Student: The target is a pentatricopeptide repeat-containing protein from malvids, possibly a single domain: MVSRGCKPDSECYFTLIYYLCKGGDFETALSVCKESMEKNWVPSFGIMKSLVNGLAKASKVEEAKELIKQVKEKFSRNVELWNEVEAALPQ

The starting minibinder is: SSSNSFLKLMKRVSKRLASRFESGRVPNIRSFIEQLKALLRFLRRAADDEDDDDDDDDEEVRREYRKLIRKVEKLLKKVEAALKRKENDDN

Here is the predicted structure of the unmutated complex.
Amino acid sequence: MVSRGCKPDSECYFTLIYYLCKGGDFETALSVCKESMEKNWVPSFGIMKSLVNGLAKASKVEEAKELIKQVKEKFSRNVELWNEVEAALPQ
Amino acid sequence: SSSNSFLKLMKRVSKRLASRFESGRVPNIRSFIEQLKALLRFLRRAADDEDDDDDDDDEEVRREYRKLIRKVEKLLKKVEAALKRKENDDN
């Protein structure tokens, strides 16, 4: 008998990233996000922007820039929006 | 399986959250409660999915999920007690 589709899926990963960002745990959120992207699951732009901005606030600007680079290169989505986010990051 | 990978991720997330609470690095207790409740929801879904599977290897994975659920439930009770004390002071 086939189990119901209750196994962890992209929605589980994205929800965790969202709540971790909301709670200010951007290091853990980044770790979850990287595992999601290794599975070819990219969170929504809004969730990703929260993570990027949170990393910058946590003095991890280089990690935020690297994450943007990875998303643009691997998924080629929202490139113009990502360029704007990157330009707004502190230097 | 992807369930084993998710279990390892959830163990890491749970350990990080516990460490942050014990060190006092939780600026918003209500948001932290939301994180723990989301984590429990996903852990319970994962444990229920493993319970539907008859494979012997999956029984150990189910046991690990249940152990982690109990750890997170204990943490949630601690955080809820801390919130209740804070609400007393705010009134």
């Amino acid at each position: 008998m086939v189990s119901r589709g209750c196994k962890p899926d992209s929605e589980c990963y994205f929800t965790l990233i969202y709540y971790l960002c909301k709670g200010g745990d951007f290091e853990t959120a980044l770790s979850v996000c990287k595992e999601s992207m290794e599975k070819n699951w990219v969170p929504s732009f809004g969730i990703m922007k929260s993570l990027v901005n949170g990393l910058a606030k946590a003095s991890k600007v280089e990690e935020a820039k690297e994450l943007i680079k990875q998303v643009k290169e691997k998924f080629s989505r929202n490139v113009e929006l990502w360029n704007e986010v990157e330009a707004a990051l502190p230097q | 399986s992807s369930s084993n990978s998710f279990l390892k991720l959830m163990k890491r997330v749970s350990k990080r959250l516990a460490s942050r609470f014990e060190s006092g690095r939780v600026p918003n207790i209500r948001s932290f409660i939301e994180q723990l409740k989301a984590l429990l929801r996903f852990l319970r879904r994962a444990a229920d999915d493993e319970d539907d599977d008859d494979d012997d290897d999956d029984e150990e994975v189910r046991r690990e999920y249940r152990k982690l659920i109990r750890k997170v439930e204990k943490l949630l009770k601690k955080v809820e007690a801390a919130l209740k004390r804070k609400e007393n002071d705010d009134n």

How does it sit on the target?

Tutor: It has no reliably predicted placement. All structures and binding effects here are computed, and none of these binders has been made or assayed. Each variant is compared with the parent sequence, meaning the best design so far.

Student: With Arg45 to Gly, in the binder's second helix, is predicted binding tightened or loosened?

Tutor: Seemingly neither, so Arg45 stays. Neither version settles into a position whose contacts can be trusted.

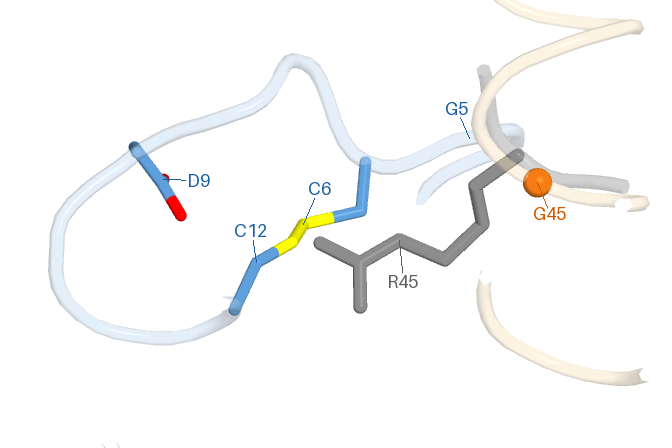
Arg45 to Gly near target Cys6, Asp9 and Cys12, with the old side chain gray, the new orange and target residues blue. Dashes in these pictures mark polar contacts in a single prediction; the description keeps to bonds found in a majority of the models.

Student: Is the expected effect of Arg20 to Ile, in the first helix, positive, negative or null?

Tutor: Negative, so Arg20 stays. A positive charge gives way to a branched hydrocarbon, but without dependable contacts the cause is unclear.

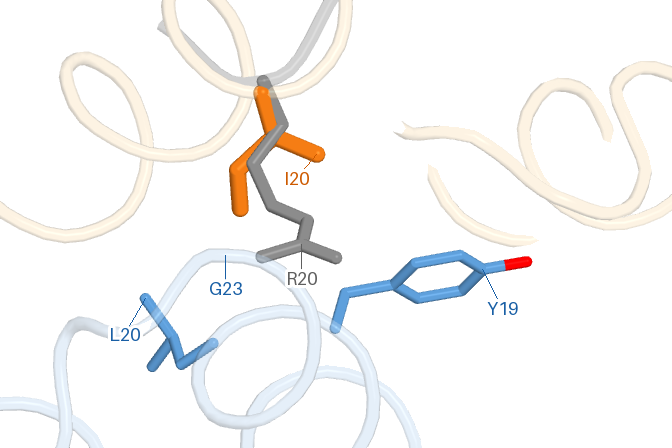
Arg20 to Ile near target Tyr19, Leu20 and Gly23, with the old binder laid onto the new pose.

Student: Do Ala38 to Leu and Arg41 to Gln, together in the second helix, make a stronger binder?

Tutor: No, it is predicted to bind about as well. Its placement remains uncertain, and neither replacement is kept.

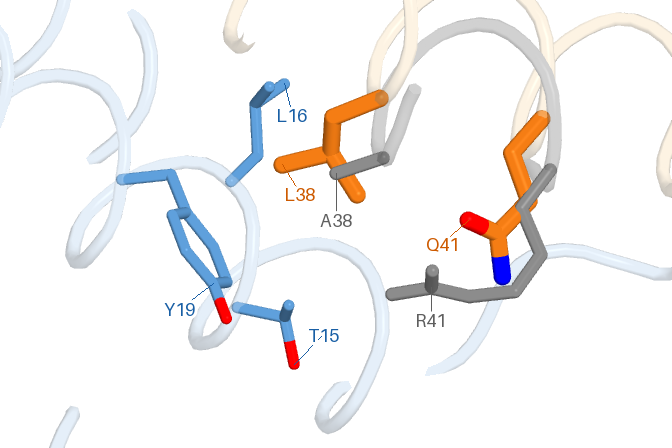
Ala38 to Leu and Arg41 to Gln near target Thr15, Leu16 and Tyr19.

Student: True or false: Leu9 to Met in the first helix, with Phe42 to Arg in the second, would outperform the parent sequence.

Tutor: False, it is expected to underperform, and still docks ambiguously. Putting charge in place of a hydrophobic ring may hurt, but either replacement could be responsible.

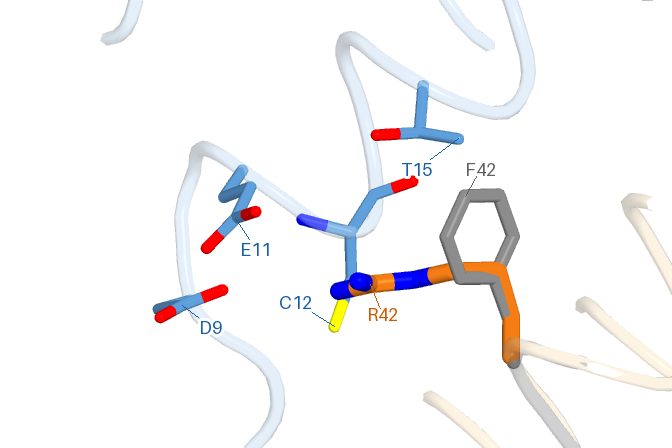
Phe42 to Arg near target Asp9, Glu11 and Cys12, with the old binder laid onto the new pose.

Student: Does Ser31 to Ala, in the second helix, tighten or loosen modelled binding?

Tutor: Neither, apparently. Removing the hydroxyl leaves the docking unresolved, and the starting design remains the parent sequence.

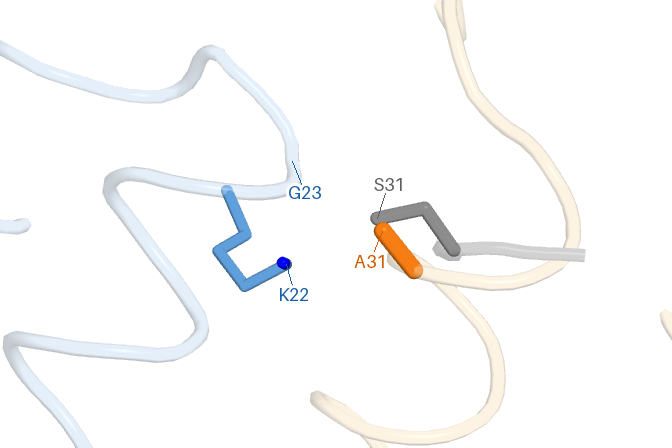
Ser31 to Ala near target Lys22 and Gly23.

Student: Is the effect of Phe42 to Met on predicted affinity positive, negative or null?

Tutor: Positive, and Met42 is carried forward. The binder now takes a defined position, with Met42 against target Cys12 and Leu16. A flexible, uncharged chain probably fits this hydrophobic patch better than a rigid ring.

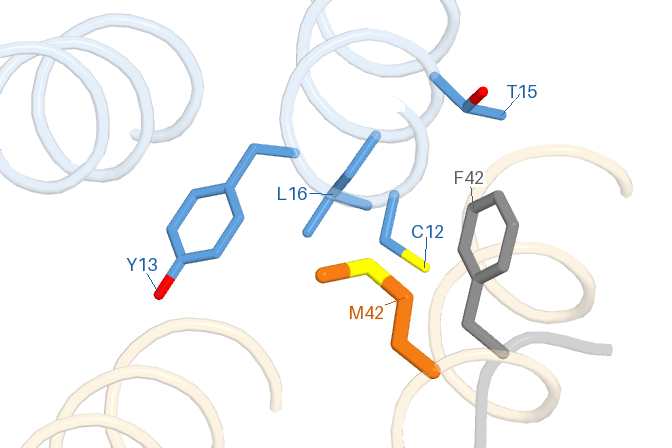
Phe42 to Met near target Cys12, Tyr13 and Leu16.

Student: Phe6, in the first helix, rests on target Pro8 and Tyr13. Is the Phe6 to Tyr variant a stronger binder?

Tutor: No, it is predicted to be weaker, and its placement becomes uncertain. The added hydroxyl may be hard to accommodate in a largely nonpolar contact.

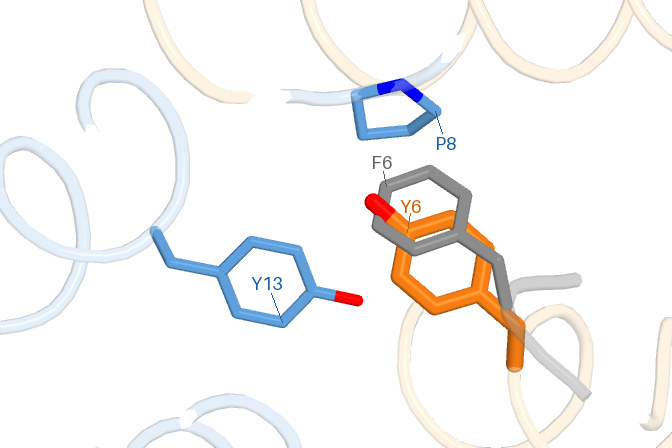
Phe6 to Tyr near target Pro8 and Tyr13.

Student: In the same helix, Arg16 forms salt bridges with target Asp25 and Glu27, and both touches and hydrogen-bonds to target Thr28. True or false: Arg16 to Tyr with Phe6 to Arg would outperform the parent sequence.

Tutor: False, it is expected to do far worse, with no clear docking. Lost salt bridges and a new charge at position 6 are both plausible causes, and this variant cannot separate them.

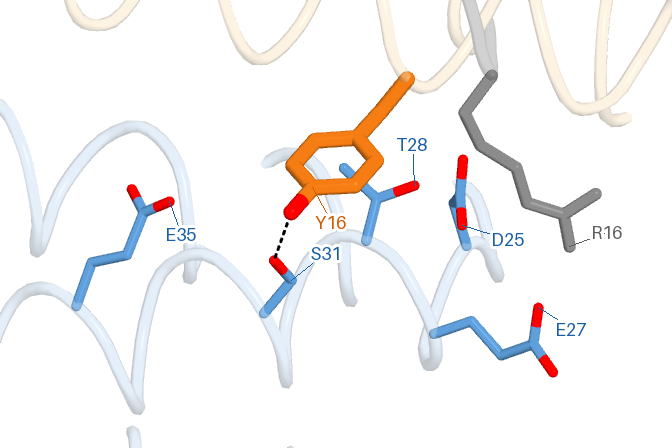
Arg16 to Tyr near target Asp25, Glu27 and Thr28.

Student: So Phe6 still lies against target Pro8 and Tyr13. With Phe6 to Leu, is binding tightened or loosened?

Tutor: Tightened, going by the prediction, so Leu6 joins the parent sequence. The binder shifts: Leu6 and Met10 meet target Cys12, while Leu9 and Val13 reach target Leu16. Some contacts go, including Leu9 with target Glu35 and Val13 with target Thr28. A smaller nonpolar side chain may let the helix seat more comfortably.

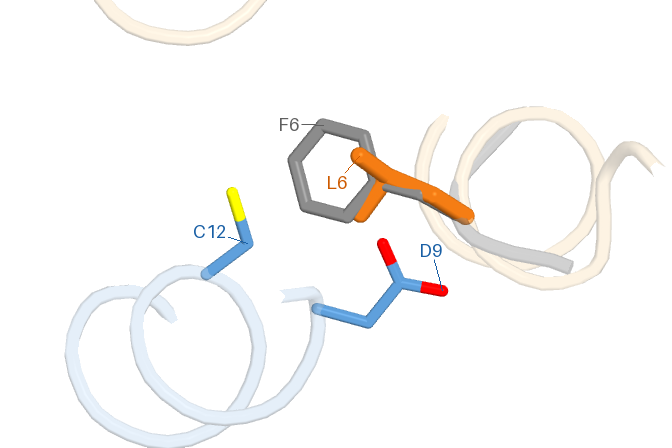
Phe6 to Leu near target Asp9 and Cys12, with the old binder laid onto the new pose.

Student: Arg20 lies against target Asp25 and forms a salt bridge with it. Is the computed effect of Arg20 to Tyr positive, negative or null?

Tutor: Strongly negative, and the binder loses its defined position. Tyrosine, like isoleucine earlier, cannot pair charges with aspartate, which suggests that the charge matters.

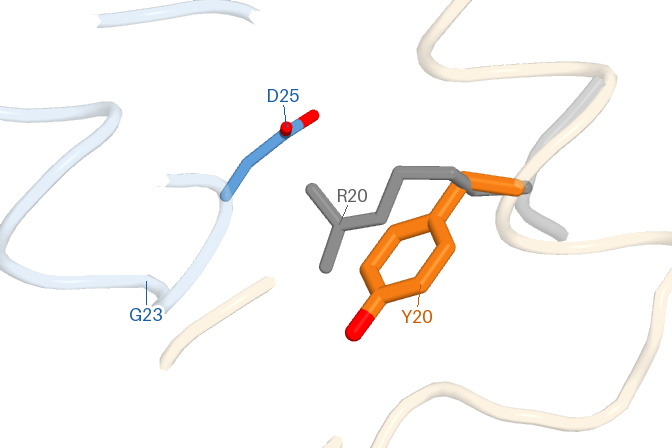
Arg20 to Tyr near target Gly23 and Asp25, with the variant laid onto the earlier design's pose.

Student: Arg45 has no consistent target contact in this parent sequence. Does Arg45 to Gly make a stronger binder here?

Tutor: No, a weaker one is predicted. The binder moves, bringing Ala38 to target Thr15 and Ser31 to target Tyr19. Leu6 leaves target Cys12, and Leu9 trades target Tyr13 and Leu16 for target Ser31. Arginine's own contacts don't explain this; glycine may destabilize the helix, a cost perhaps hidden in the poorly docked starting design.

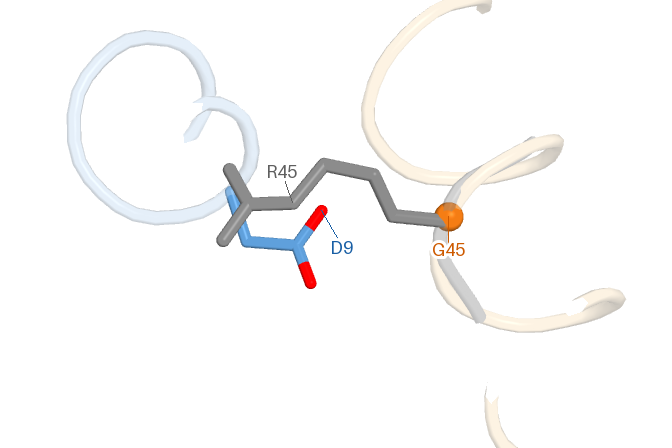
Arg45 to Gly near target Asp9, with the old binder laid onto the new pose.

Student: Leu39, in the second helix, just grazes target Leu16. True or false: Leu39 to Phe would outperform the parent sequence.

Tutor: False, predicted binding is far worse, and no reliable arrangement emerges. There may be no room for a ring, however light leucine's contact is.

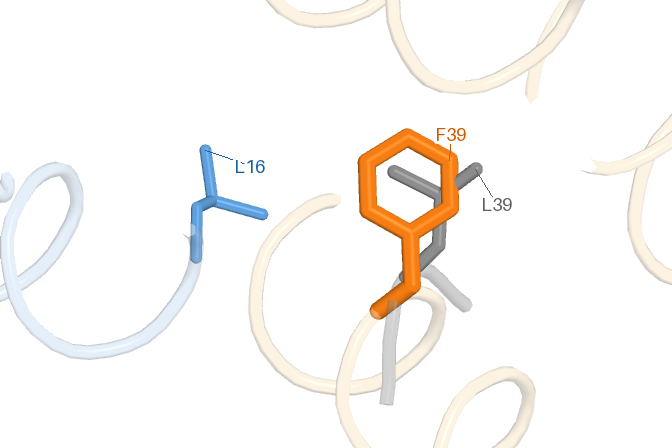
Leu39 to Phe near target Leu16.

Student: Gln35, in that helix too, leans on target Tyr19. Does Gln35 to Arg tighten or loosen binding?

Tutor: It loosens it greatly in the prediction, leaving the docking uncertain. A long, charged chain probably suits this hydrophobic surface poorly, and nearby target Lys22 might repel it.

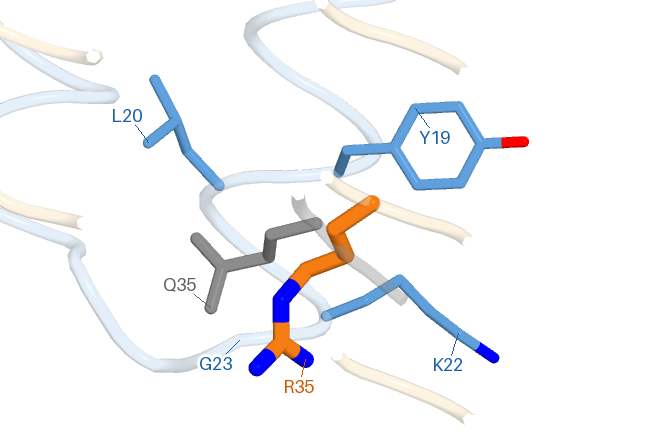
Gln35 to Arg near target Tyr19, Leu20 and Lys22.

Student: Ala38 also touches target Tyr19. Is the expected effect of Ala38 to Gly positive, negative or null?

Tutor: Negative. Gly38 makes no lasting contact, Met10 leaves target Cys12, and binder Ser31 loses its hydrogen bond to the backbone of target Lys22. Alanine's methyl likely supports both packing and helix stability.

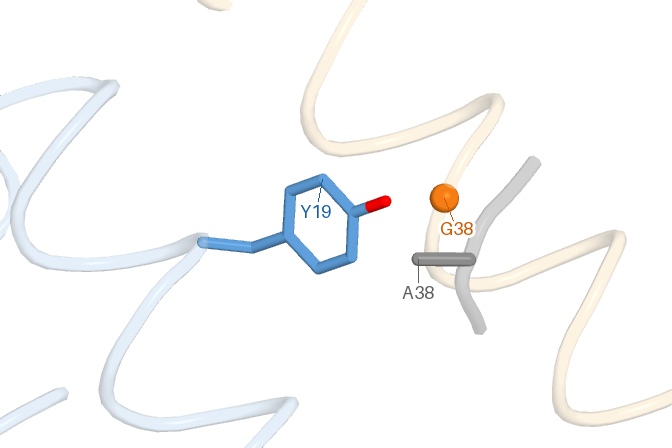
Ala38 to Gly near target Tyr19.

Student: Leu17, in the first helix, brushes target Leu20 and Asp25. Is the Leu17 to Ile variant a stronger binder?

Tutor: No, it is modelled as weaker. Ile17 keeps no regular contact with the target, and the same Met10 and Ser31 interactions disappear. Branching next to the backbone may fit this helical position less well.

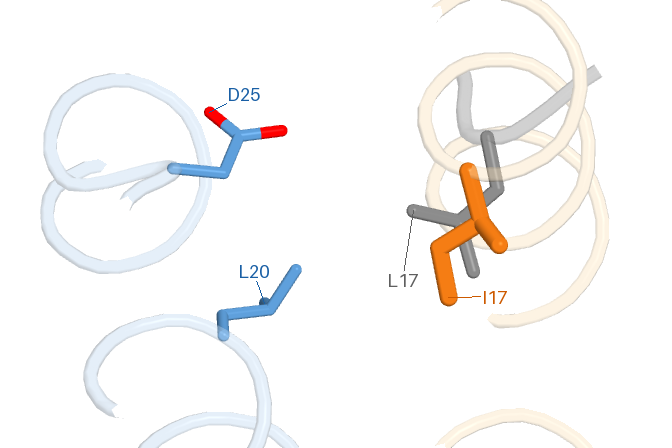
Leu17 to Ile near target Leu20 and Asp25.

Student: Back at Ala38, beside target Tyr19, true or false: Ala38 to Val would outperform the parent sequence.

Tutor: False, the two are predicted to roughly tie, so alanine stays. Val38 reaches target Thr15, Leu16 and Tyr19, but the binder shifts. Leu6 leaves target Cys12, and Leu9 exchanges target Tyr13 and Leu16 for target Ser31 and Glu35. The gains and losses may cancel.

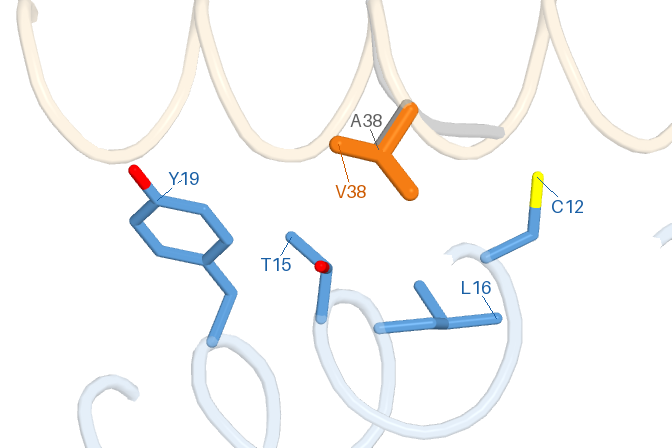
Ala38 to Val near target Thr15, Leu16 and Tyr19, with the old binder laid onto the new pose.

Student: Arg16 still engages target Asp25, Glu27 and Thr28, and Gln35 touches target Tyr19. With Arg16 to Leu and Gln35 to Ala, is binding tightened or loosened?

Tutor: Greatly tightened, by the look of the prediction, and both are carried forward. Leu16 rests on target Thr28 without the salt bridges, and Ala35 nestles against target Tyr19 and Leu20. The binder shifts, giving up some Leu6 and Leu9 contacts as Leu6 reaches target Pro8, Leu9 target Glu35, and Val13 target Thr28. Smaller nonpolar side chains may allow a closer fit, though neither replacement can be credited alone.

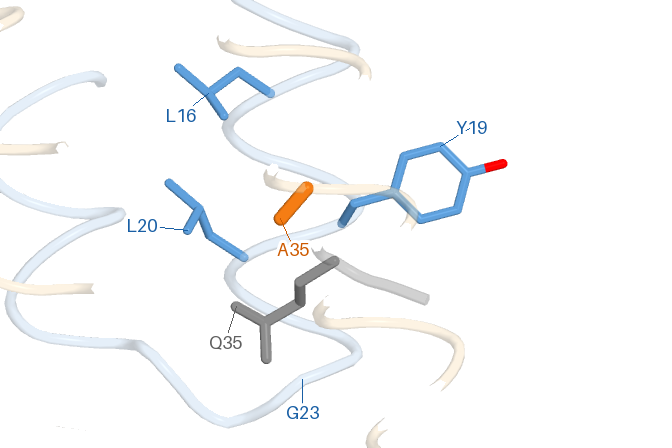
Gln35 to Ala near target Leu16, Tyr19 and Leu20.

Student: Ala35 now meets target Tyr19 and Leu20, and Met42 meets target Cys12, Tyr13 and Leu16. Is the predicted effect of Ala35 to Tyr with Met42 to Ala positive, negative or null?

Tutor: Strongly negative, with no trustworthy placement. Tyrosine may crowd a tight spot, while alanine may leave a hollow where methionine sits. Either or both could account for it.

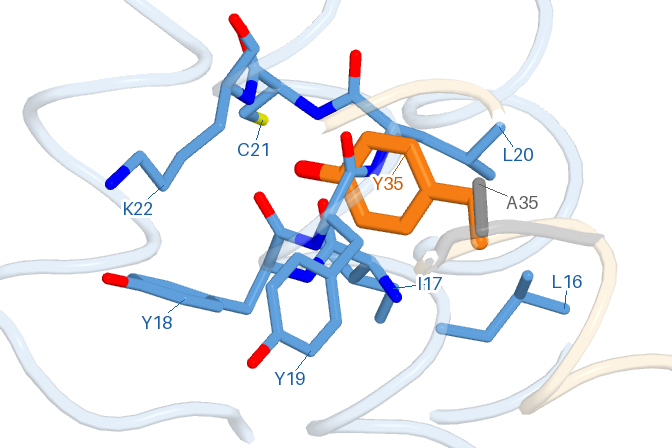
Ala35 to Tyr near target Leu16, Tyr19 and Leu20, with the variant laid onto the earlier design's pose.

Student: Val26, in a binder loop, has no persistent target contact. Is the Val26 to Leu variant a stronger binder?

Tutor: Yes, it is predicted to be stronger, and Leu26 is kept. It makes no persistent contact either, so the interface doesn't explain the gain. It might steady the loop between the helices.

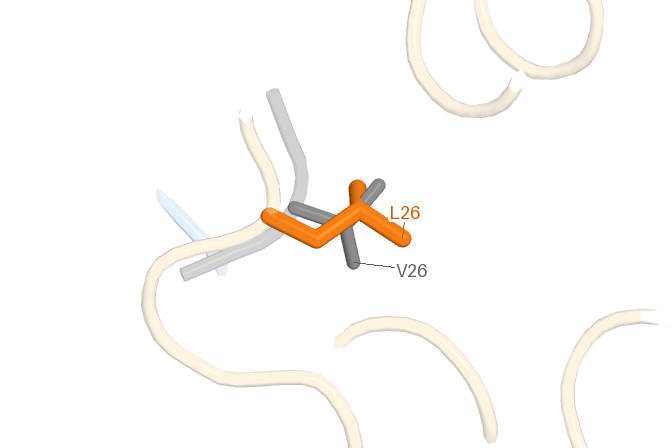
Val26 to Leu, with no target residue close enough to be drawn.

Student: Which design is best overall?

Tutor: The one combining Phe6 to Leu, Arg16 to Leu, Val26 to Leu, Gln35 to Ala and Phe42 to Met. It has a confidently modelled interface and is predicted to bind far better than the start.

Its sequence is: SSSNSLLKLMKRVSKLLASRFESGRLPNIRSFIEALKALLRMLRRAADDEDDDDDDDDEEVRREYRKLIRKVEKLLKKVEAALKRKENDDN

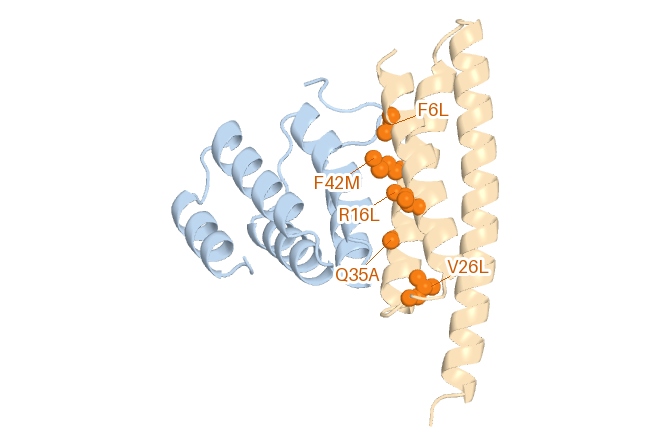
The final complex, with the target pale blue, the binder pale orange and side chains that differ from the start as orange spheres.

Student: What does this target want from a binder?

Tutor: The predictions favor two helices presenting small to medium nonpolar side chains. On the second, flexible Met42 covers target Pro8, Cys12, Tyr13 and Leu16, while Ala35, Ala38 and Leu39 together cover target Thr15, Leu16, Tyr19 and Leu20. Position 38 also tolerates valine. On the first, Leu6 meets target Pro8, Leu9 lies around target Val32, Val13 and Leu16 share target Thr28, and Leu17 reaches target Leu20.

Salt bridges flank this patch, from Arg20 to target Asp25 and from Arg45 to target Asp9, and the predictions favor keeping both arginines, along with leucine at loop position 26. They argue against aromatic rings at 6, 20, 39 and 42, long or bulky side chains at 35, isoleucine at 17, and glycine at 38 or 45.